Designing a minibinder for an OsmC family peroxiredoxin

The target, an OsmC family peroxiredoxin from Bacteroidota (possibly one domain of it): MKRNATAVWNGTGKEGKGNLTTQSTVLNKTQYSFGSRFEEGVGTNPEELMAAAHAGCFTMKLTFVLNAAGFTPDEINTTCSITLDWMLL

The starting design, a minibinder of 88 residues: HHLRLRLRLTMTTEATVTGPSPATKRRNGAKAFREMLPAMIAEARALAPDPTIEIRSFRDEDGNAAHTLTARDADGNEVLSYRLTVVN

Backbone model:
């Protein structure tokens, strides 16, 4: 099964603006920028979206593995954190 | 000499499992963590070549069973970690 998303960007990397749209429109021309990714700017960013996707995927996998062992948990609470750092080589 | 700047990505995933039977929950949590290890190790290798993998199982300060995987690159920097806690 295929899922898609689209990014549109205008301007330079540092001064421009981008938006994201998902097939389900849970994101619908949702704004992101250099500021929202690397600084404290308003908007979404690729890292939080990857973190959300991973947390969801991991939690579903964990549920299925537990169910196969005959256990249905009352709750699974998952937090994924993605840290993005600049490094000198 | 040249100076290079790169982005480093570190991913940490922490999950807690709650349910009514403490002993069954702990046993199934340990099994689930073991079954997911190959995928976790594959992720670590995608983030760093030849990572150092450390896997531990213990009781935390609240008495909950906990399982961790930590992966580090050649410089000792953490690139990936997982923690699964089975709450009593």
């Amino acid at each position: 099964m295929k899922r898609n998303a689209t990014a549109v960007w205008n301007g330079t990397g540092k001064e421009g603006k981008g938006n994201l749209t998902t097939q389900s429109t849970v994101l619908n021309k949702t704004q992101y920028s250099f500021g929202s990714r690397f600084e404290e700017g308003v908007g979404t960013n690729p890292e939080e979206l990857m973190a959300a996707a991973h947390a969801g995927c991991f939690t579903m996998k964990l549920t299925f593995v537990l169910n196969a062992a005959g256990f249905t948990p009352d709750e699974i609470n998952t937090t994924c954190s993605i840290t993005l750092d600049w490094m000198l080589l | 000499h040249h100076l290079r700047l790169r982005l480093r990505l570190t991913m940490t995933t922490e999950a807690t499992v709650t349910g009514p039977s403490p002993a069954t929950k702990r046993r199934n949590g340990a099994k689930a963590f073991r079954e997911m290890l190959p995928a976790m190790i594959a992720e670590a290798r995608a983030l760093a070549p030849d990572p150092t993998i450390e896997i531990r199982s213990f009781r935390d300060e609240d008495g909950n069973a906990a399982h961790t995987l930590t992966a580090r690159d050649a410089d000792g920097n953490e690139v990936l970690s997982y923690r699964l806690t089975v709450v009593n």

The site has two parts. One is an exposed strand edge, within target residues Asp74 to Leu89, which pairs with the binder's first strand through backbone hydrogen bonds. The other is a largely hydrophobic surface beside it, formed by the target's helical His54, Phe58, Leu62, Val65 and Leu66 and its loop residue Phe71. The binder covers this surface with side chains from its first strand, first helix and fourth strand. All structures and binding outcomes here are computed, not measured.

1. What is the verdict on L5E: tighter, looser or the same binding? About the same, by prediction. Leu5, early in the binder's first strand, lies against target Trp86 and Leu88, whereas the charged glutamate finds no lasting partner. Giving up this hydrophobic contact costs little, which suggests that it is peripheral. Leu5 stays.

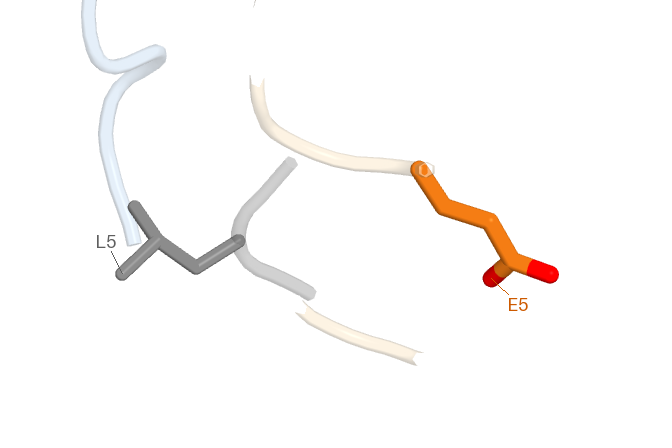
L5E, with the old binder laid onto the new pose and no target residue near enough to draw; close-ups show the old side chain in gray, the new one in orange and target residues in blue. Dashes in these pictures mark polar contacts in a single prediction; the discussion ignores those that don't recur across predictions.

2. How does T10E look for binding? Poor: predicted binding deteriorates. Threonine and glutamate at this first-strand position both make a backbone hydrogen bond with target Thr83, so the contacts do not explain the loss. One possibility is that threonine, which branches at its beta carbon, supports the strand shape better. Thr10 is kept.

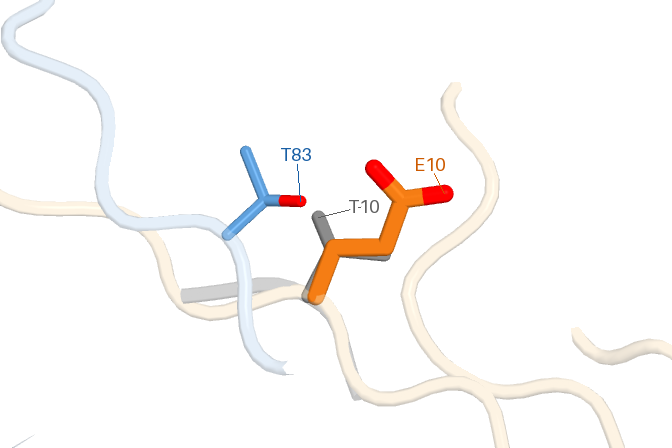
T10E beside target Thr83.

3. Is it correct to say that M11R outperforms the best design so far? No, it is predicted to underperform. Met11 reaches from the binder's first strand to target His54, Cys80 and Ile82, and arginine touches the same residues. The likely difficulty is chemical: a positive charge now occupies a largely nonpolar spot that suits methionine's flexible, uncharged chain. The replacement is dropped.

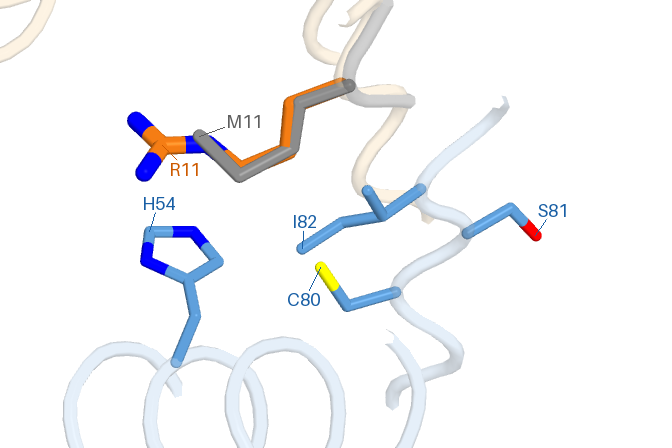
M11R among target His54, Cys80, Ser81 and Ile82.

4. After E14L, does binding go down? No, it is expected to stay about level. The pose shifts, however: binder position 14 trades its backbone hydrogen bond with target Thr79 for one with Asn77. Near the binder's N-terminus, His2 takes over the bond to target Leu89, and Arg4 takes over the bond to Met87. The strand appears to slide by two residues into a comparable pairing. Glu14 remains.

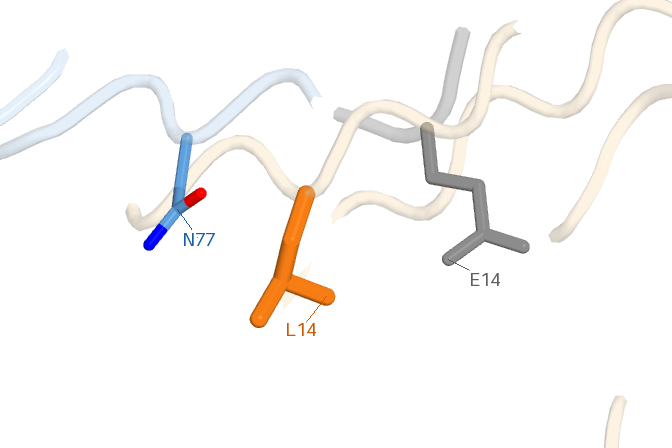
E14L near target Asn77, with the old binder laid onto the new pose.

5. Does R4L make binding tighter, looser or the same? The prediction is about the same. Arg4, in the loop before the binder's first strand, makes a backbone hydrogen bond with target Leu89 and rests against it. Leucine does both too, so a more hydrophobic side chain brings no evident benefit. Arg4 stays.

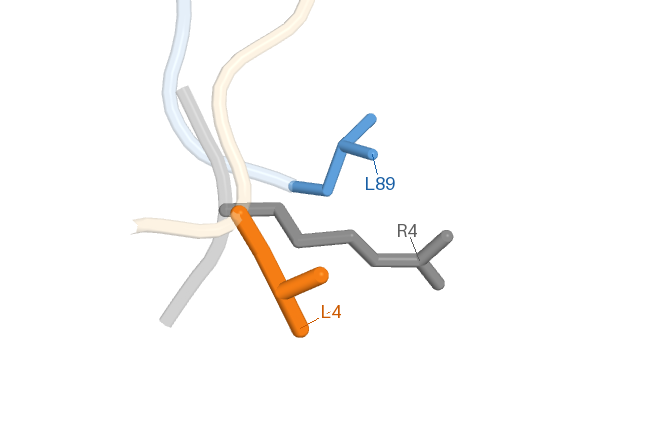
R4L beside target Leu89.

6. How does E35R look for binding? Unremarkable, with predicted binding essentially unchanged. Glu35, in the binder's first helix, leans on target Val65, and so does arginine, although neighboring binder Met36 loses contact with target Lys61. Since the charge can be reversed, the contact probably relies on the nonpolar stem that both side chains have. Glu35 is retained.

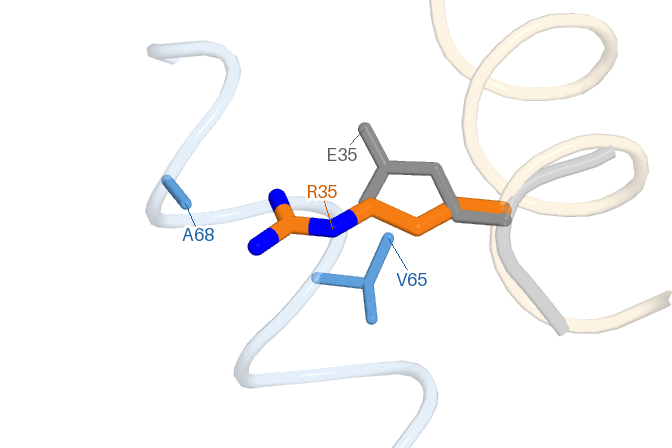
E35R near target Val65 and Ala68.

7. Does M36I outperform the best design so far? No, its computed binding is on par. From the binder's first helix, methionine and isoleucine both meet target Phe58, Lys61 and Leu62, though with isoleucine present, binder Met40 no longer reaches Phe58. This patch seems to accept either a linear or a branched hydrophobic side chain. Met36 stays.

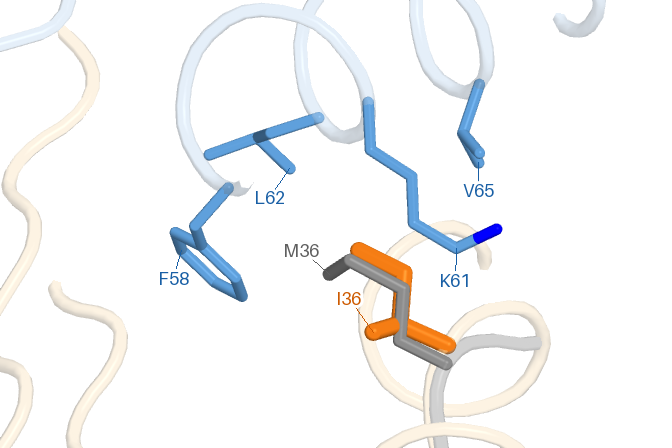
M36I with target Phe58, Lys61, Leu62 and Val65.

8. Does binding fall after L9V? No, it holds about level in the prediction. Leu9, in the binder's first strand, contacts target Ile82, while the shorter valine contacts target Leu84 instead. One hydrophobic partner is exchanged for another, plausibly an even trade. The design keeps Leu9.

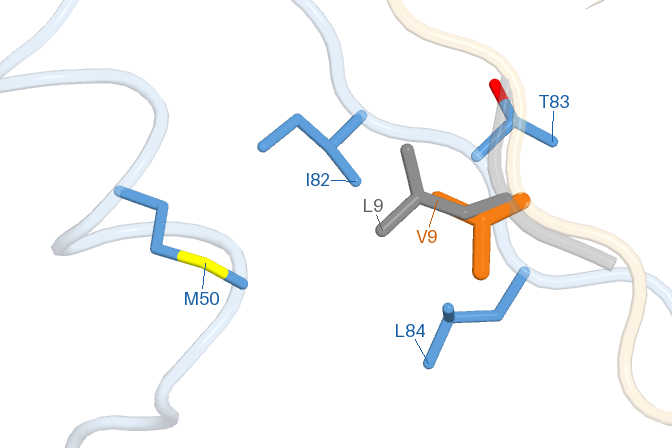
L9V near target Met50, Ile82, Thr83 and Leu84.

9. What is the verdict on A32Y: tighter, looser or the same? About the same, as modelled. Ala32, in the binder's first helix, sits against target Val65 and Leu66. The much larger tyrosine keeps Leu66, gives up Val65 and reaches Ala69 and Phe71. Binder Thr24 also meets Phe71, but binder Lys25 and Asn28 lose it, and the binder's Leu84 parts from target Leu62. The gains and losses may simply cancel. Ala32 remains.

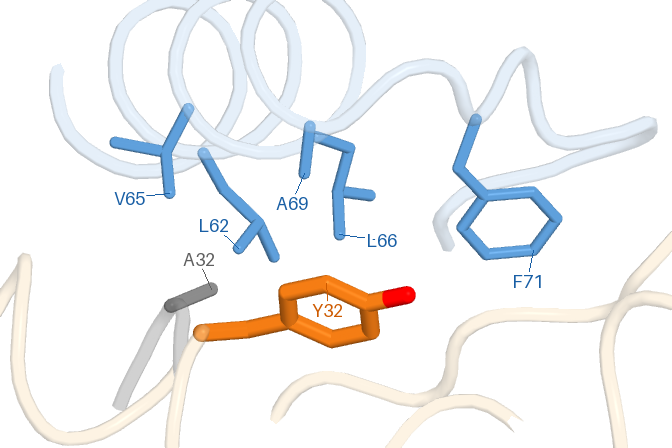
A32Y among target Leu62, Val65, Leu66, Ala69 and Phe71.

10. How does S21D look for binding? Promising: predicted binding improves. Position 21 lies in the loop between the binder's first strand and first helix, and neither serine nor aspartate has a steady contact with the target, so the contacts offer no explanation. Aspartate often stabilizes turns and the starts of helices, and it may help in that indirect way. S21D is carried forward in the best design so far.

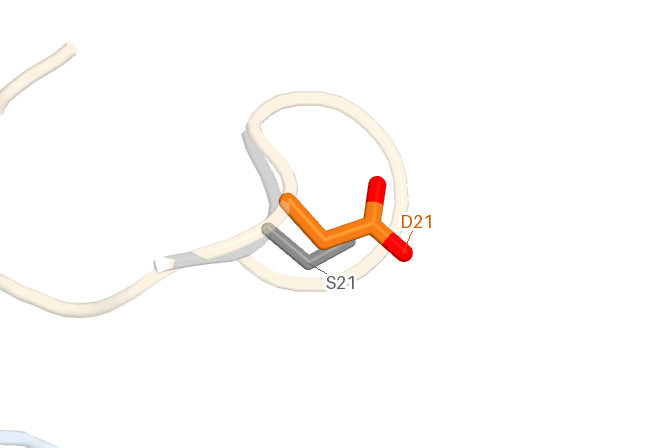
S21D, with no target residue near enough to draw.

11. Is it correct to say that V17I outperforms the best design so far? Yes, it is predicted to bind better. Val17, near the end of the binder's first strand, touches target Leu66. Isoleucine keeps that contact and adds target Ile76, while binder Thr24 comes against target Phe71. With one more carbon and the same strand-friendly branching, isoleucine probably fills the hydrophobic space between the target's helix and strand more fully. V17I joins S21D in the best design so far.

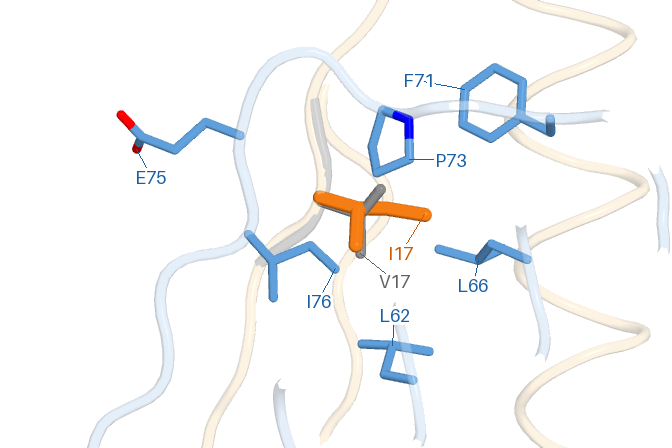
V17I among target Leu62, Leu66, Phe71, Pro73 and Ile76.

12. After I17A, does binding go down? Yes, it is predicted to fall sharply. Alanine loses both target Leu66 and Ile76 and touches Phe71 instead. The pose shifts, with changes as far away as the binder's N-terminus, where Arg4 and Arg6 lose their backbone bonds to target Leu89 and Met87, and His2 pairs with Leu89. The order of isoleucine, then valine, then alanine suggests that hydrophobic bulk here anchors the strand. Ile17 stays.

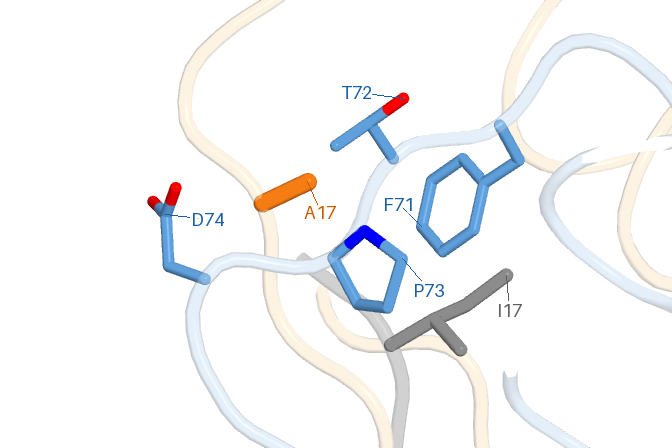
I17A near target Phe71, Thr72, Pro73 and Asp74, with the old binder laid onto the new pose.

13. Is binding tighter, looser or the same with K25R? Much the same, according to the prediction. Lys25, early in the binder's first helix, lies against target Phe71, as does arginine. Both are long and positively charged, and they seem to cover the aromatic ring equally well. Lys25 is kept.

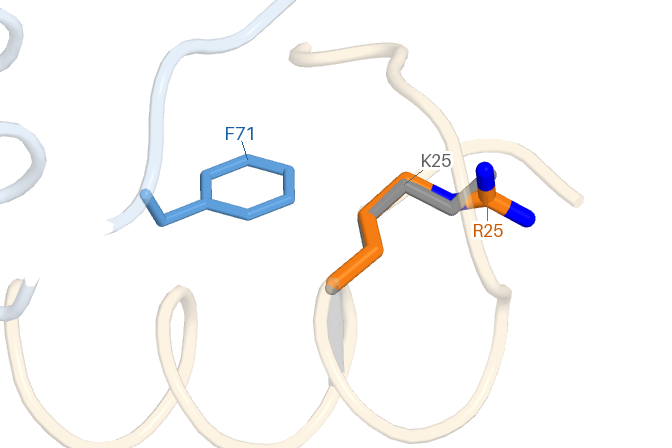
K25R beside target Phe71.

14. How does R4E look for binding? Unremarkable: computed binding hardly changes. Glutamate in this binder loop keeps the backbone hydrogen bond with target Leu89 but no longer packs against that residue. Positive, hydrophobic and negative side chains have now all fared alike here, so the backbone probably supplies whatever this position contributes. Arg4 again stays.

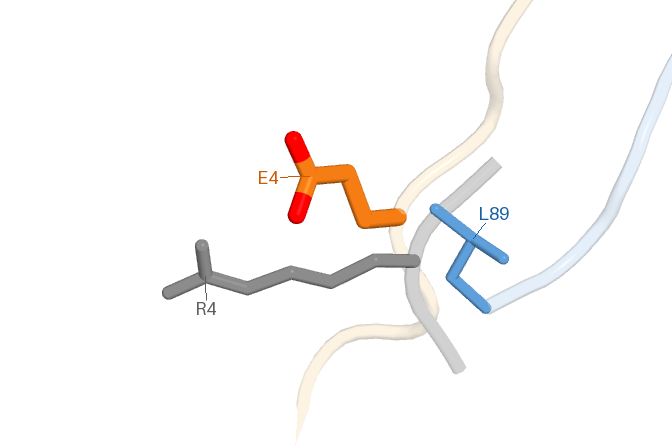
R4E beside target Leu89.

15. Does A15P outperform the best design so far? No, it is predicted to underperform by a wide margin. Ala15, in the binder's first strand, fits against target Phe58 and Thr78. Proline loses both and touches Leu62 instead. Binder Ile17 also loses target Ile76, although binder Arg6 gains a contact with target Met87. Proline has no backbone amide hydrogen and a restricted geometry, so it probably distorts the strand and disturbs the packing nearby. Ala15 is retained.

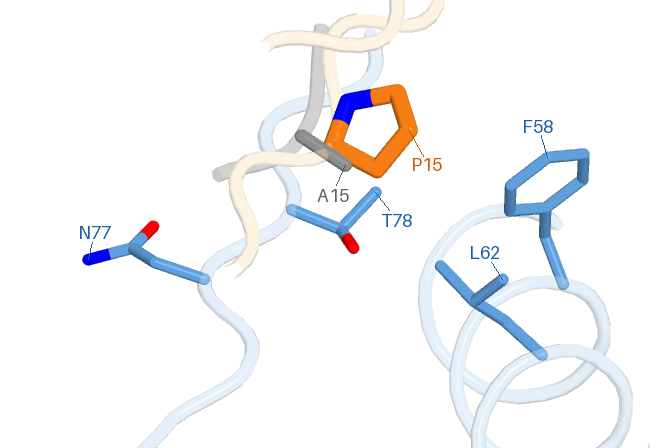
A15P with target Phe58, Leu62, Asn77 and Thr78.

16. Does binding drop after E14R? Yes, it goes down in the prediction. The pose shifts, and binder position 14 moves its backbone hydrogen bond from target Thr79 to Asn77. Binder Arg4 and Arg6 lose their bonds to target Leu89 and Met87, while binder His2 pairs with Leu89. E14L caused a similar slide in the starting design without a predicted penalty, so the slide alone is not a sufficient explanation. The positive charge may matter, but the contacts do not show how. Glu14 stays.

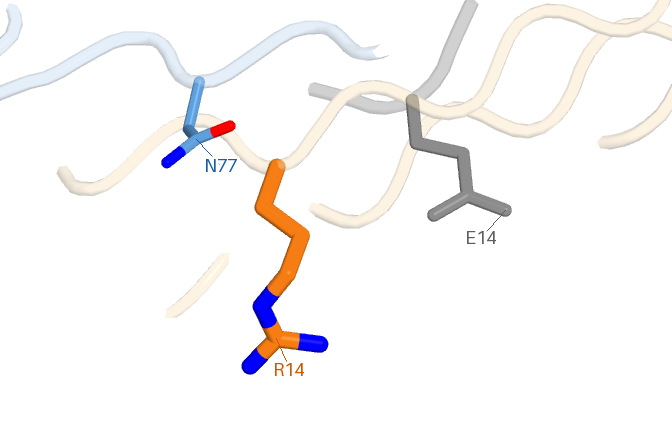
E14R near target Asn77, with the old binder laid onto the new pose.

17. What is the verdict on E35G: tighter, looser or the same? Looser, by prediction. Glutamate rests on target Val65, but glycine only grazes it. Binder Ile17 loses target Ile76 and gains Leu62, and binder Ala39 meets target Lys61. Because arginine was tolerated at position 35, the loss of negative charge is an unlikely cause. More probably, glycine removes useful packing and makes the binder's helix less stable. Glu35 remains.

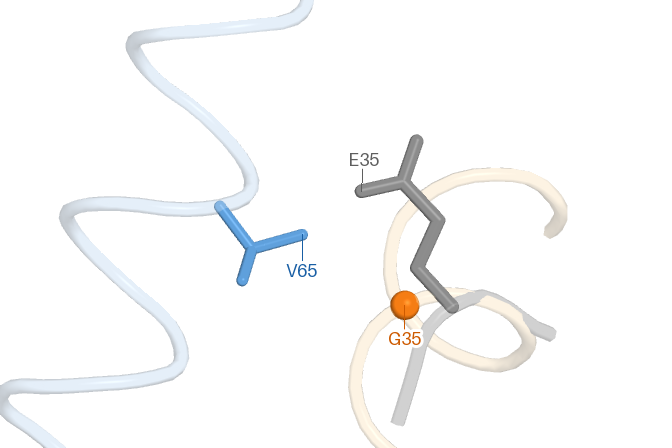
E35G beside target Val65.

18. How does M11A look for binding? Poor, with predicted binding weakened. Where binder Met11 nestles against target His54, Cys80 and Ile82, alanine merely brushes Ser81 and Ile82. Binder Ile17 again trades target Ile76 for Leu62. Arginine offered length with a charge, and alanine offers no charge but little reach; both fare worse, suggesting that this spot needs a side chain that is both sizeable and nonpolar. Met11 is kept.

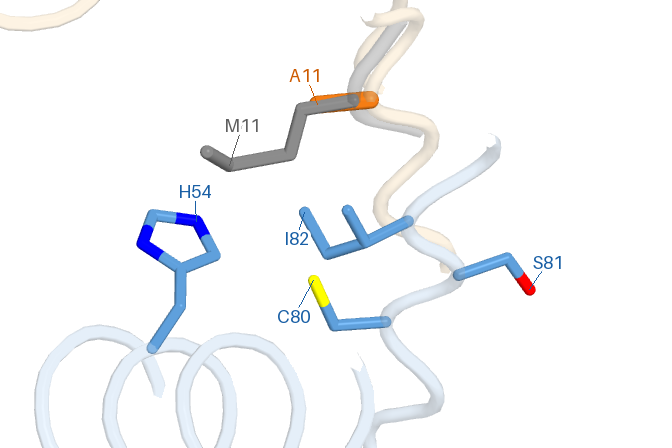
M11A among target His54, Cys80, Ser81 and Ile82.

The best design overall carries V17I/S21D. It is predicted to bind better than the starting design, and its interface is modelled with confidence.

The final sequence: HHLRLRLRLTMTTEATITGPDPATKRRNGAKAFREMLPAMIAEARALAPDPTIEIRSFRDEDGNAAHTLTARDADGNEVLSYRLTVVN

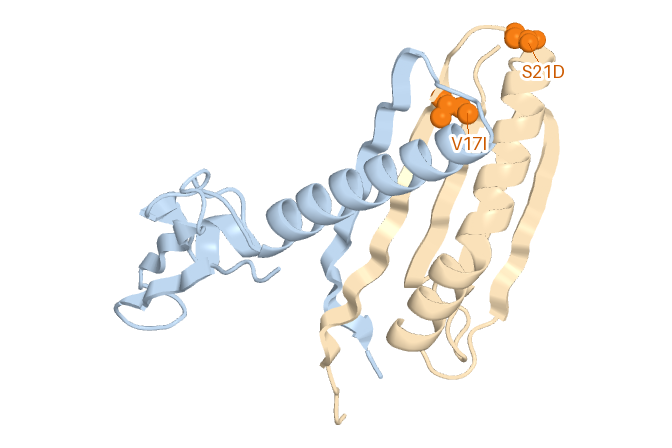
The whole final complex, with the target in pale blue, the binder in pale orange and the side chains that differ from the start as orange spheres.

For this target, the predictions favor a regular binder strand paired along the target's edge from Asp74 to Leu89, with hydrophobic side chains facing the neighboring helical surface. Binder position 17 does best with isoleucine, which bridges target Leu66 and Ile76. Position 11 favors a long, nonpolar residue such as methionine against target His54, Cys80 and Ile82, and alanine at position 15 fits against target Phe58 and Thr78. Threonine at 10 and aspartate at 21 are also favored, for reasons the contacts leave open.

On the binder's helix, the predictions accept methionine or isoleucine at 36 against target Phe58 and Leu62, and a long side chain of either charge at 35 over target Val65. Binder positions 4, 5, 9, 25 and 32 tolerate the replacements tried, without gaining from them. The final model also has hydrogen bonds from binder Thr13 and Tyr82 to target His54, and a salt bridge from binder Arg8 to target Asp85, whose importance is untested.

The predictions argue most strongly against alanine at binder position 17 and proline at 15. They also disfavor arginine or alanine at 11, glutamate at 10, arginine at 14 and glycine at 35.